Client: Which surface of the target does the binder cover?

Consultant: A mostly helical patch of an Enterococcaceae PTS EIIA type-4 domain-containing protein, with hydrophobic side chains bordered by charged ones. All structures and effects here come from computation, not experiment.

Client: The target is: MLDILLLSHGKLAAGLLDSYNMIVGENDRVSAIGLTDEGIGLFRERLQQYMADKKDRVTLILTDIKGGTPFNEAYNLLLQHPEDIKVVTGMNLPMLIELGMKLEGQTSLSELYADVINVGKEAVSGIEELSQDTDDDIDF

The starting nanobody, numbered sequentially, is: QVQLQESGGGLVQAGGSLRLSCAASGNISSIKVLGWYRQAPGKEREFVAAIISENYILYADSVKGRFTISRDNAKNTVYLQMNSLKPEDTAVYYCASNSFGYWGQGTQVTVSS

Backbone model:
Amino acid sequence: MLDILLLSHGKLAAGLLDSYNMIVGENDRVSAIGLTDEGIGLFRERLQQYMADKKDRVTLILTDIKGGTPFNEAYNLLLQHPEDIKVVTGMNLPMLIELGMKLEGQTSLSELYADVINVGKEAVSGIEELSQDTDDDIDF
Amino acid sequence: QVQLQESGGGLVQAGGSLRLSCAASGNISSIKVLGWYRQAPGKEREFVAAIISENYILYADSVKGRFTISRDNAKNTVYLQMNSLKPEDTAVYYCASNSFGYWGQGTQVTVSS
Repeated sequence: MLDILLLSHGKLAAGLLDSYNMIVGENDRVSAIGLTDEGIGLFRERLQQYMADKKDRVTLILTDIKGGTPFNEAYNLLLQHPEDIKVVTGMNLPMLIELGMKLEGQTSLSELYADVINVGKEAVSGIEELSQDTDDDIDF
Repeated sequence: QVQLQESGGGLVQAGGSLRLSCAASGNISSIKVLGWYRQAPGKEREFVAAIISENYILYADSVKGRFTISRDNAKNTVYLQMNSLKPEDTAVYYCASNSFGYWGQGTQVTVSS
């Protein structure tokens, strides 16, 4: 059984989860923990409690920026549990939506890890004019 | 509190088409997204398709270009048009609400070679 954990500075993880819930609906297999002004000690306690509650489960962790405290704590967990944890940085809402829909299917942690990285990259795009003017389309 | 009923399955030759339906009833105001999933004999259940919002649709890579999902809100029904069917598409197809764990009974699709 696979779970998703969002880690961020501040309220970003909670905000992503709130947006996910608005669009797709609540999902007990998706959780969020933010590093607040209460400090790293409390953040670690919440993370440790999460991992204890999810014993014997696999977890895909999404973090905000690489090299920040939430990432470093996630990386430490990966080192302790290398077969049960994968970490991806630079999380965005399309990544979470696709993961949430796929959790009900059987997709391995390794497959979800690779898939979500591609989803995240493809979701970031510039918007250009999509319609062509009629002078290009007049011969349809 | 929510009932999901799939229909439209059957036996079809490779290259053929089928259209599956998922009718939702009961307390449907709590449903935001309905997805299609499938499970082949001896395999794990996998995601197939879902309409996330009006212009945001997800497909599994294995069905892109062959399957089309659509929705009729007046009938509270989601459809899966399956074209260019292959034997590997043989499975029980399920409609599900991700948020509340509601699942239909499933409809069998069998694609003969």

What do the swaps Leu58Ala and Asn98Met do?

Consultant: They are predicted to weaken binding greatly. In CDR3, Met98 reaches the target's Gly100 and Met101, but in CDR2, Ala58 is too short to keep leucine's contact with target Glu98. That loss may outweigh the gain.

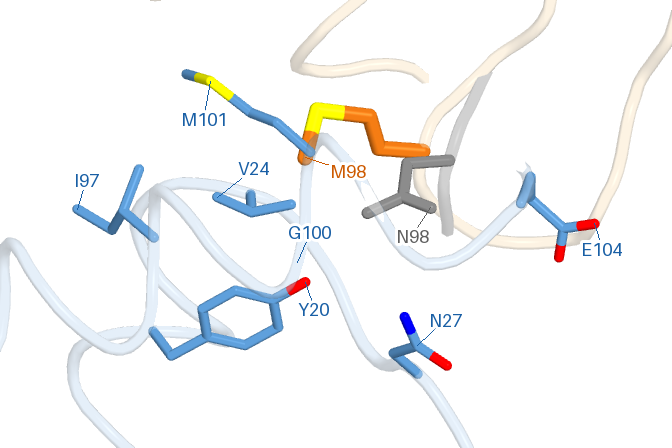
Asn98Met is shown near target Val24, Gly100 and Met101, with the old side chain gray, the new one orange and target residues blue. The close-ups each come from a single predicted structure, whose polar contacts are dashed; the text goes by what most predictions agree on, which may be fewer bonds.

Client: And Ile52Thr with Leu58Ile?

Consultant: These are predicted to be tolerated, with little change, so the starting sequence remains our working design. Thr52 in CDR2 trades the target's Ile97 and Met101 for Ile23, while Ile58 touches both, perhaps compensating.

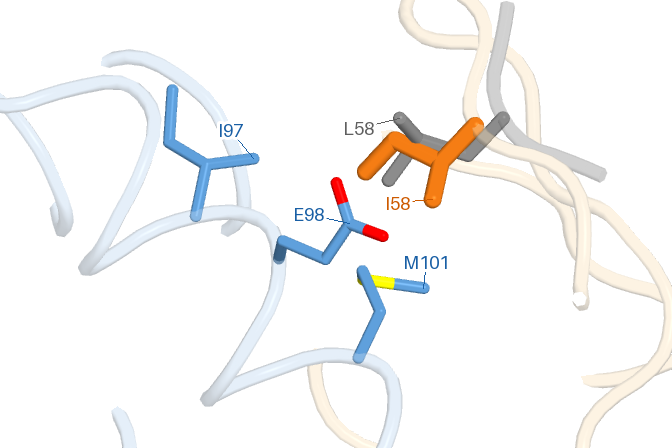
Leu58Ile is shown beside target Ile97, Glu98 and Met101.

Client: What about Leu58Asn and Ser99Thr?

Consultant: That design is far less likely to bind, by the model, which cannot place it reliably. Polar asparagine may be a poor substitute for leucine against target Met101, though the CDR3 swap could contribute.

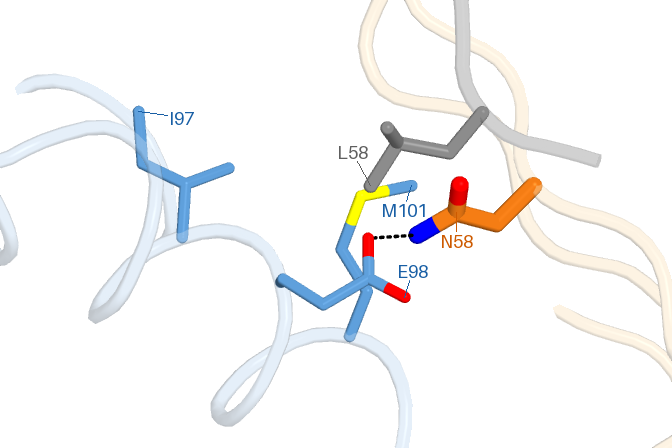
Leu58Asn is shown with target Ile97, Glu98 and Met101.

Client: How do Lys32Gln, Tyr56Phe and Ser99Asp fare?

Consultant: They are expected to hurt badly. Phe56 sits closer against the target's Pro94 and Ile97, but CDR1 loses Lys32's hydrogen bonds to the backbone of target Asn21 and Met22. Asp99 also brings negative charge where serine grazed target Glu26, possibly causing repulsion.

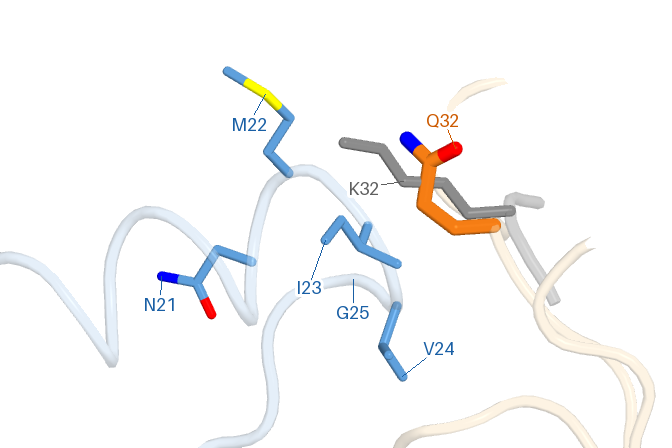
Lys32Gln is shown along target Asn21 to Gly25.

Client: Suppose we combine Ala50Leu, Tyr56Ser and Ser99His.

Consultant: The combination is predicted to be very damaging, and no dependable complex emerges. Leucine might crowd target Met101, which Ala50 in CDR2 just brushes, while serine offers little to the hydrophobic Pro94 and Ile97 of the target.

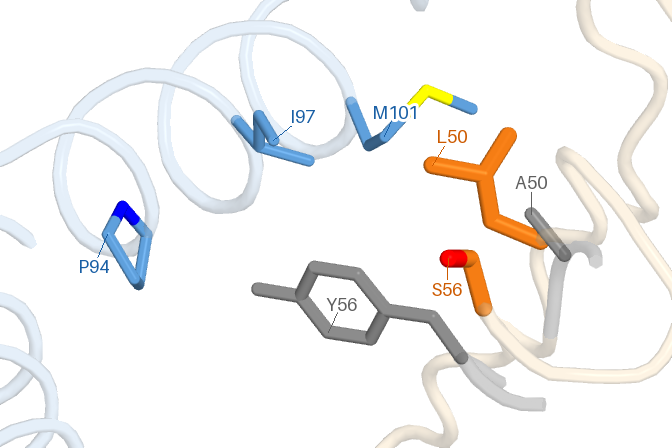
Tyr56Ser and Ala50Leu are overlaid on the earlier pose near target Pro94, Ile97 and Met101.

Client: What of Tyr56Met, Asn98Leu and Ser99Lys?

Consultant: Together they are predicted to strengthen binding, and this becomes the working design. Flexible Met56 settles against target Pro94 and Ile97, and Leu98 against target Val24, Met101 and Glu104, where the old residues made only glancing contact. Lys99 hydrogen-bonds to the target backbone at Met22 and pairs its own backbone with that of Val24. The binder shifts and Lys32 loses its hydrogen bonds, so Lys99 seems to take over that anchoring role.

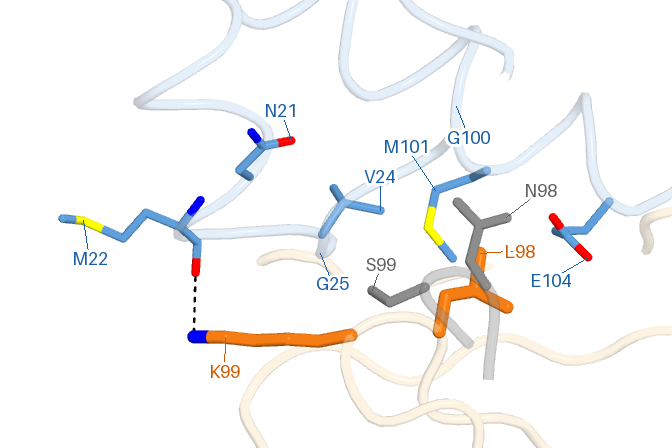
Asn98Leu and Ser99Lys are shown with target Met22, Val24, Met101 and Glu104.

Client: From there, what do Gly35Phe, Leu58Tyr and Lys99Tyr do?

Consultant: They are expected to hurt severely. Tyr58 hydrogen-bonds to target Glu98, but the binder moves, Tyr99 lacks lysine's hydrogen bonds, and framework Tyr37 loses its bond to the backbone of target Met101. The added aromatic bulk may force this rearrangement.

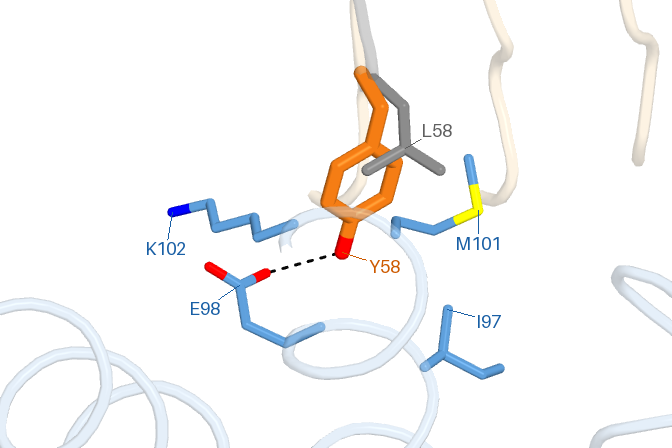
Leu58Tyr is shown near target Glu98 and Met101, with the old binder overlaid on the new pose.

Client: And Ala50Pro, Leu58Ser and Lys99Arg?

Consultant: The model makes this design much less likely to bind and finds no trustworthy placement. Proline could distort the strand facing target Met101, and serine removes leucine's hydrophobic cover there.

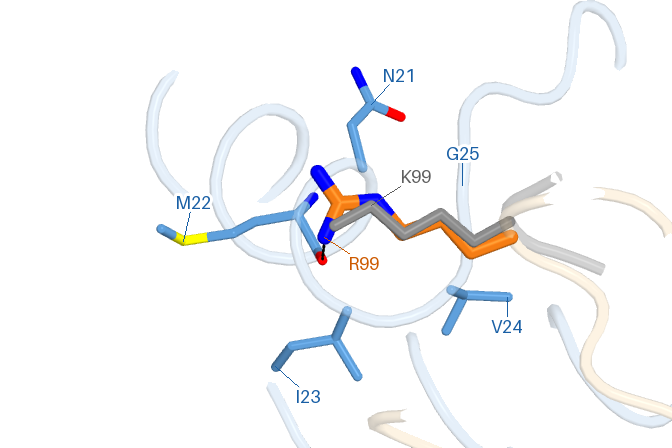
Lys99Arg is shown along target Asn21 to Gly25.

Client: What happens with Met56Phe and Lys99Tyr?

Consultant: Predicted binding weakens. Phe56 keeps methionine's partners, but Tyr99 drops the hydrogen bond to target Met22, and the binder's Ala50 and Ile52 lose touch with target Met101. Either loss could matter.

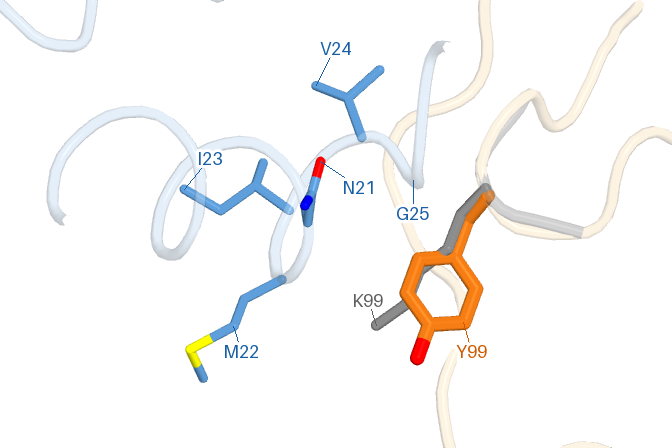
Lys99Tyr is shown with target Met22, Val24 and Gly25.

Client: How about Ile28Leu with Leu58Ile?

Consultant: This pair is predicted to be advantageous and joins the working design. The contacts don't explain why: position 28 in CDR1 has no stable partner either way, and Ile58 meets target Glu98 and Met101 just as leucine did.

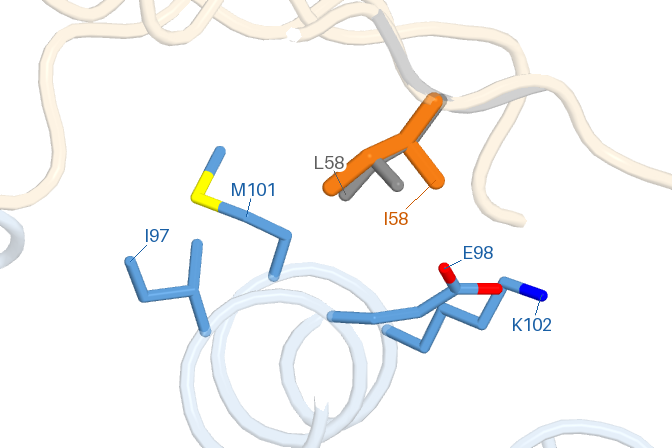
Leu58Ile is shown beside target Glu98 and Met101.

Client: What about Val33Ala and Ser53Leu?

Consultant: They are expected to help, and both are carried forward. Val33 touched target Met101, whereas Ala33 lies against target Ile23 and Val24. The binder's Lys32 now meets Ile23 too, and Leu53 grazes it. The smaller alanine may let CDR1 nestle closer to this hydrophobic spot.

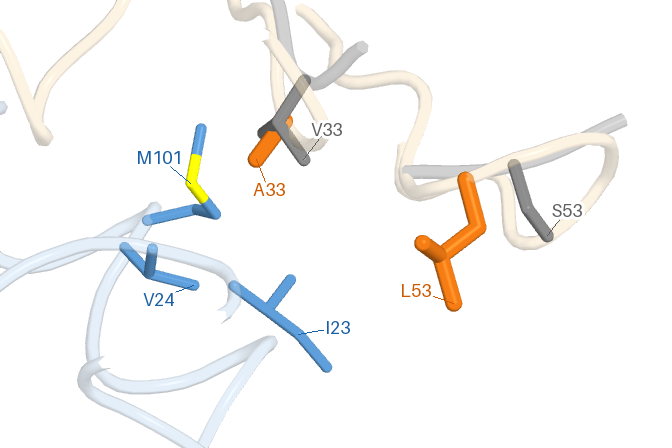
Val33Ala and Ser53Leu are shown with target Ile23, Val24 and Met101.

Client: And Ile58Thr, Tyr59Phe and Leu98Asn?

Consultant: These are predicted to weaken binding. Thr58 gains a hydrogen bond to target Glu98, but both it and Asn98 lose target Met101, while position 59 changes little. The polar bond apparently fails to repay the lost hydrophobic contact.

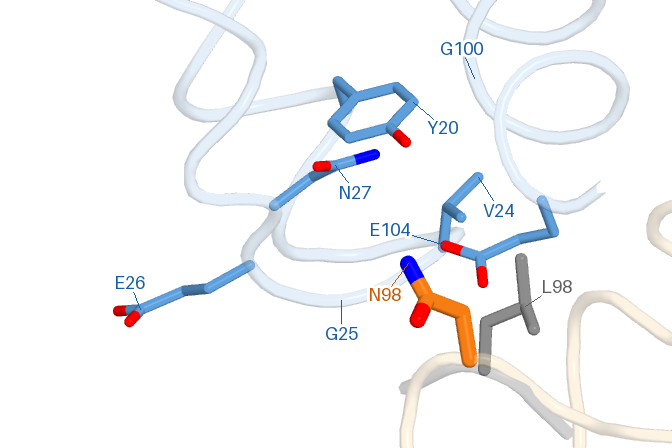
Leu98Asn is shown near target Val24, Gly100 and Glu104.

Client: What do Ile52Arg and Met56Leu do?

Consultant: They are predicted to be highly damaging, leaving the binder without a credible position. Arginine would put a charge where isoleucine rests on the target's Ile97 and Met101, a plausible cause, though Leu56 may share the blame.

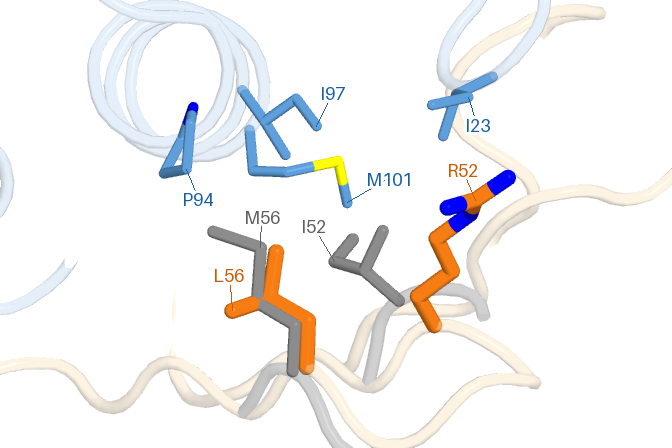
Ile52Arg and Met56Leu are overlaid on the earlier pose near target Pro94, Ile97 and Met101.

Client: How do Lys32Tyr and Ile58Leu compare?

Consultant: The design is about as likely to bind, by the model, so neither swap is kept. Tyr32 adds contact with target Met22 and Leu58 retains isoleucine's partners, but Ile52 slips off target Met101, perhaps cancelling any gain.

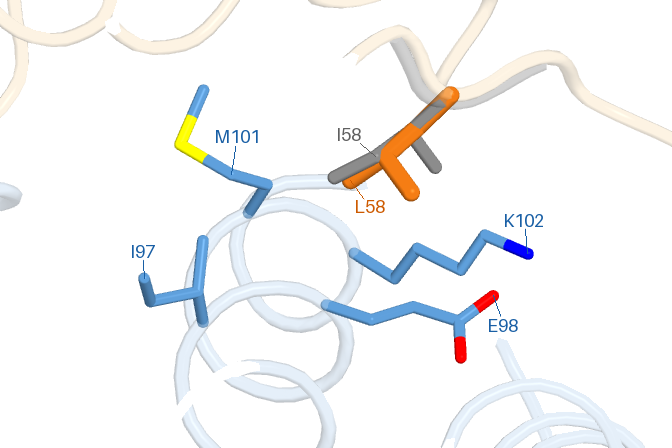
Ile58Leu is shown beside target Glu98 and Met101.

Client: What about Leu34Trp with Lys99Trp?

Consultant: That is expected to hurt. Trp34, like leucine, hardly reaches target Met101. Trp99 spreads across target Met22 to Gly25 but gives up the hydrogen bond to Met22, and Ile52 loses target Met101. Broader contact seems a poor trade for those.

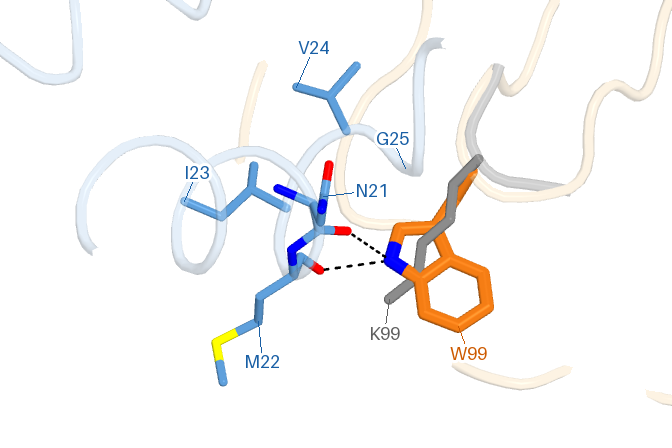
Lys99Trp is shown along target Met22 to Gly25.

Client: And Ala50Arg with Lys99Gln?

Consultant: Binding is predicted to weaken sharply, with no convincing complex. A long, charged arginine probably cannot fit where alanine meets target Met101, and glutamine removes lysine's charge near the target backbone.

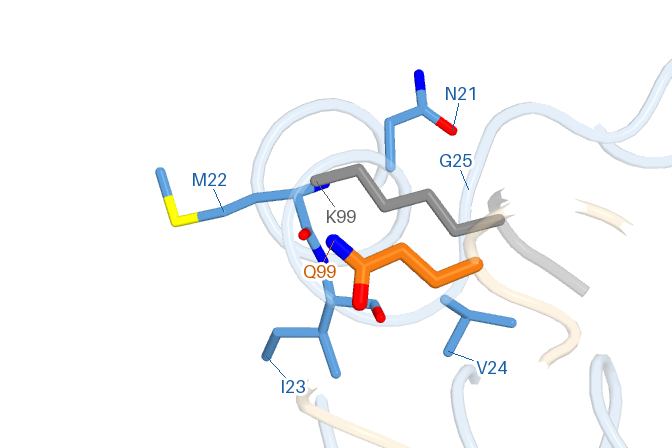
Lys99Gln is overlaid on the earlier pose along target Asn21 to Gly25.

Client: What do Ile52Phe and Lys99Arg do?

Consultant: They are expected to hurt a great deal. Arg99 preserves lysine's hydrogen bonds, but Phe52 loses target Met101, and neighbouring Met56 comes away from target Pro94 and Ile97. That suggests the ring disrupts CDR2's fit, although arginine's own effect is not isolated.

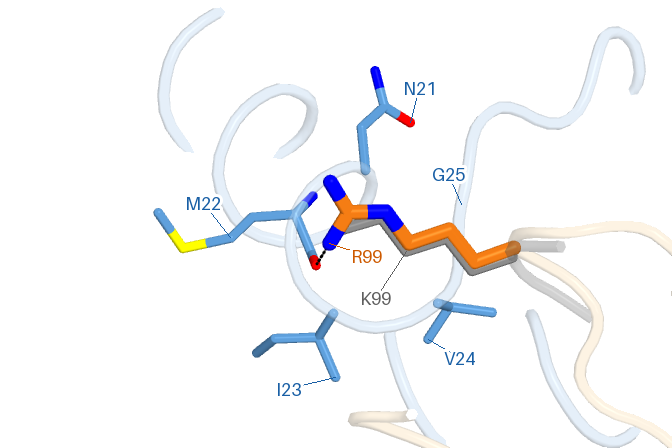
Lys99Arg is shown with target Met22, Val24 and Gly25.

Client: Which design is best overall?

Consultant: The one carrying Ile28Leu, Val33Ala, Ser53Leu, Tyr56Met, Leu58Ile, Asn98Leu and Ser99Lys. It has a confidently modelled interface and is far more likely to bind than the start, by the model: QVQLQESGGGLVQAGGSLRLSCAASGNLSSIKALGWYRQAPGKEREFVAAIILENMIIYADSVKGRFTISRDNAKNTVYLQMNSLKPEDTAVYYCASLKFGYWGQGTQVTVSS

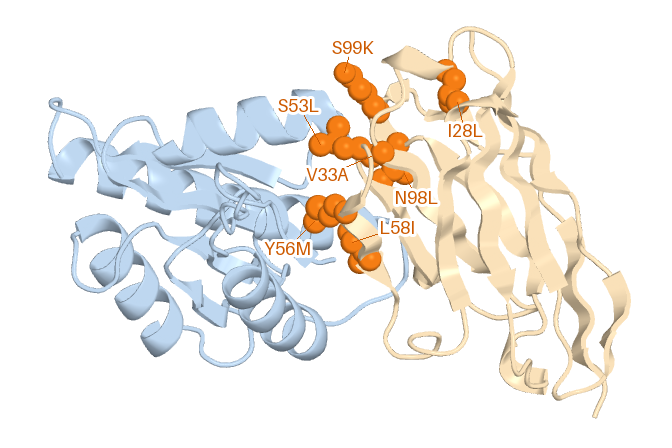
The whole final complex is shown with the target pale blue, the binder pale orange and changed side chains as orange spheres.

Client: So what does this target want from a binder?

Consultant: The predictions favor hydrophobic cover around target Met101 and Ile97: a small alanine at binder position 50, isoleucine at 52, isoleucine or leucine at 58 and leucine at 98, with methionine at 56 reaching target Pro94. Along target Met22 to Gly25, they favor alanine at binder position 33 and lysine at 99 for its hydrogen bond to the backbone. In the framework, Phe47 rests on target Met101, Tyr37 hydrogen-bonds to that residue's backbone, and Arg45 forms a salt bridge with target Glu104.

Because the swaps came in groups, individual preferences remain inferences. Still, the predictions argue against enlarging binder position 50, charge or a ring at 52, small or polar residues at 58, and aromatics at 99.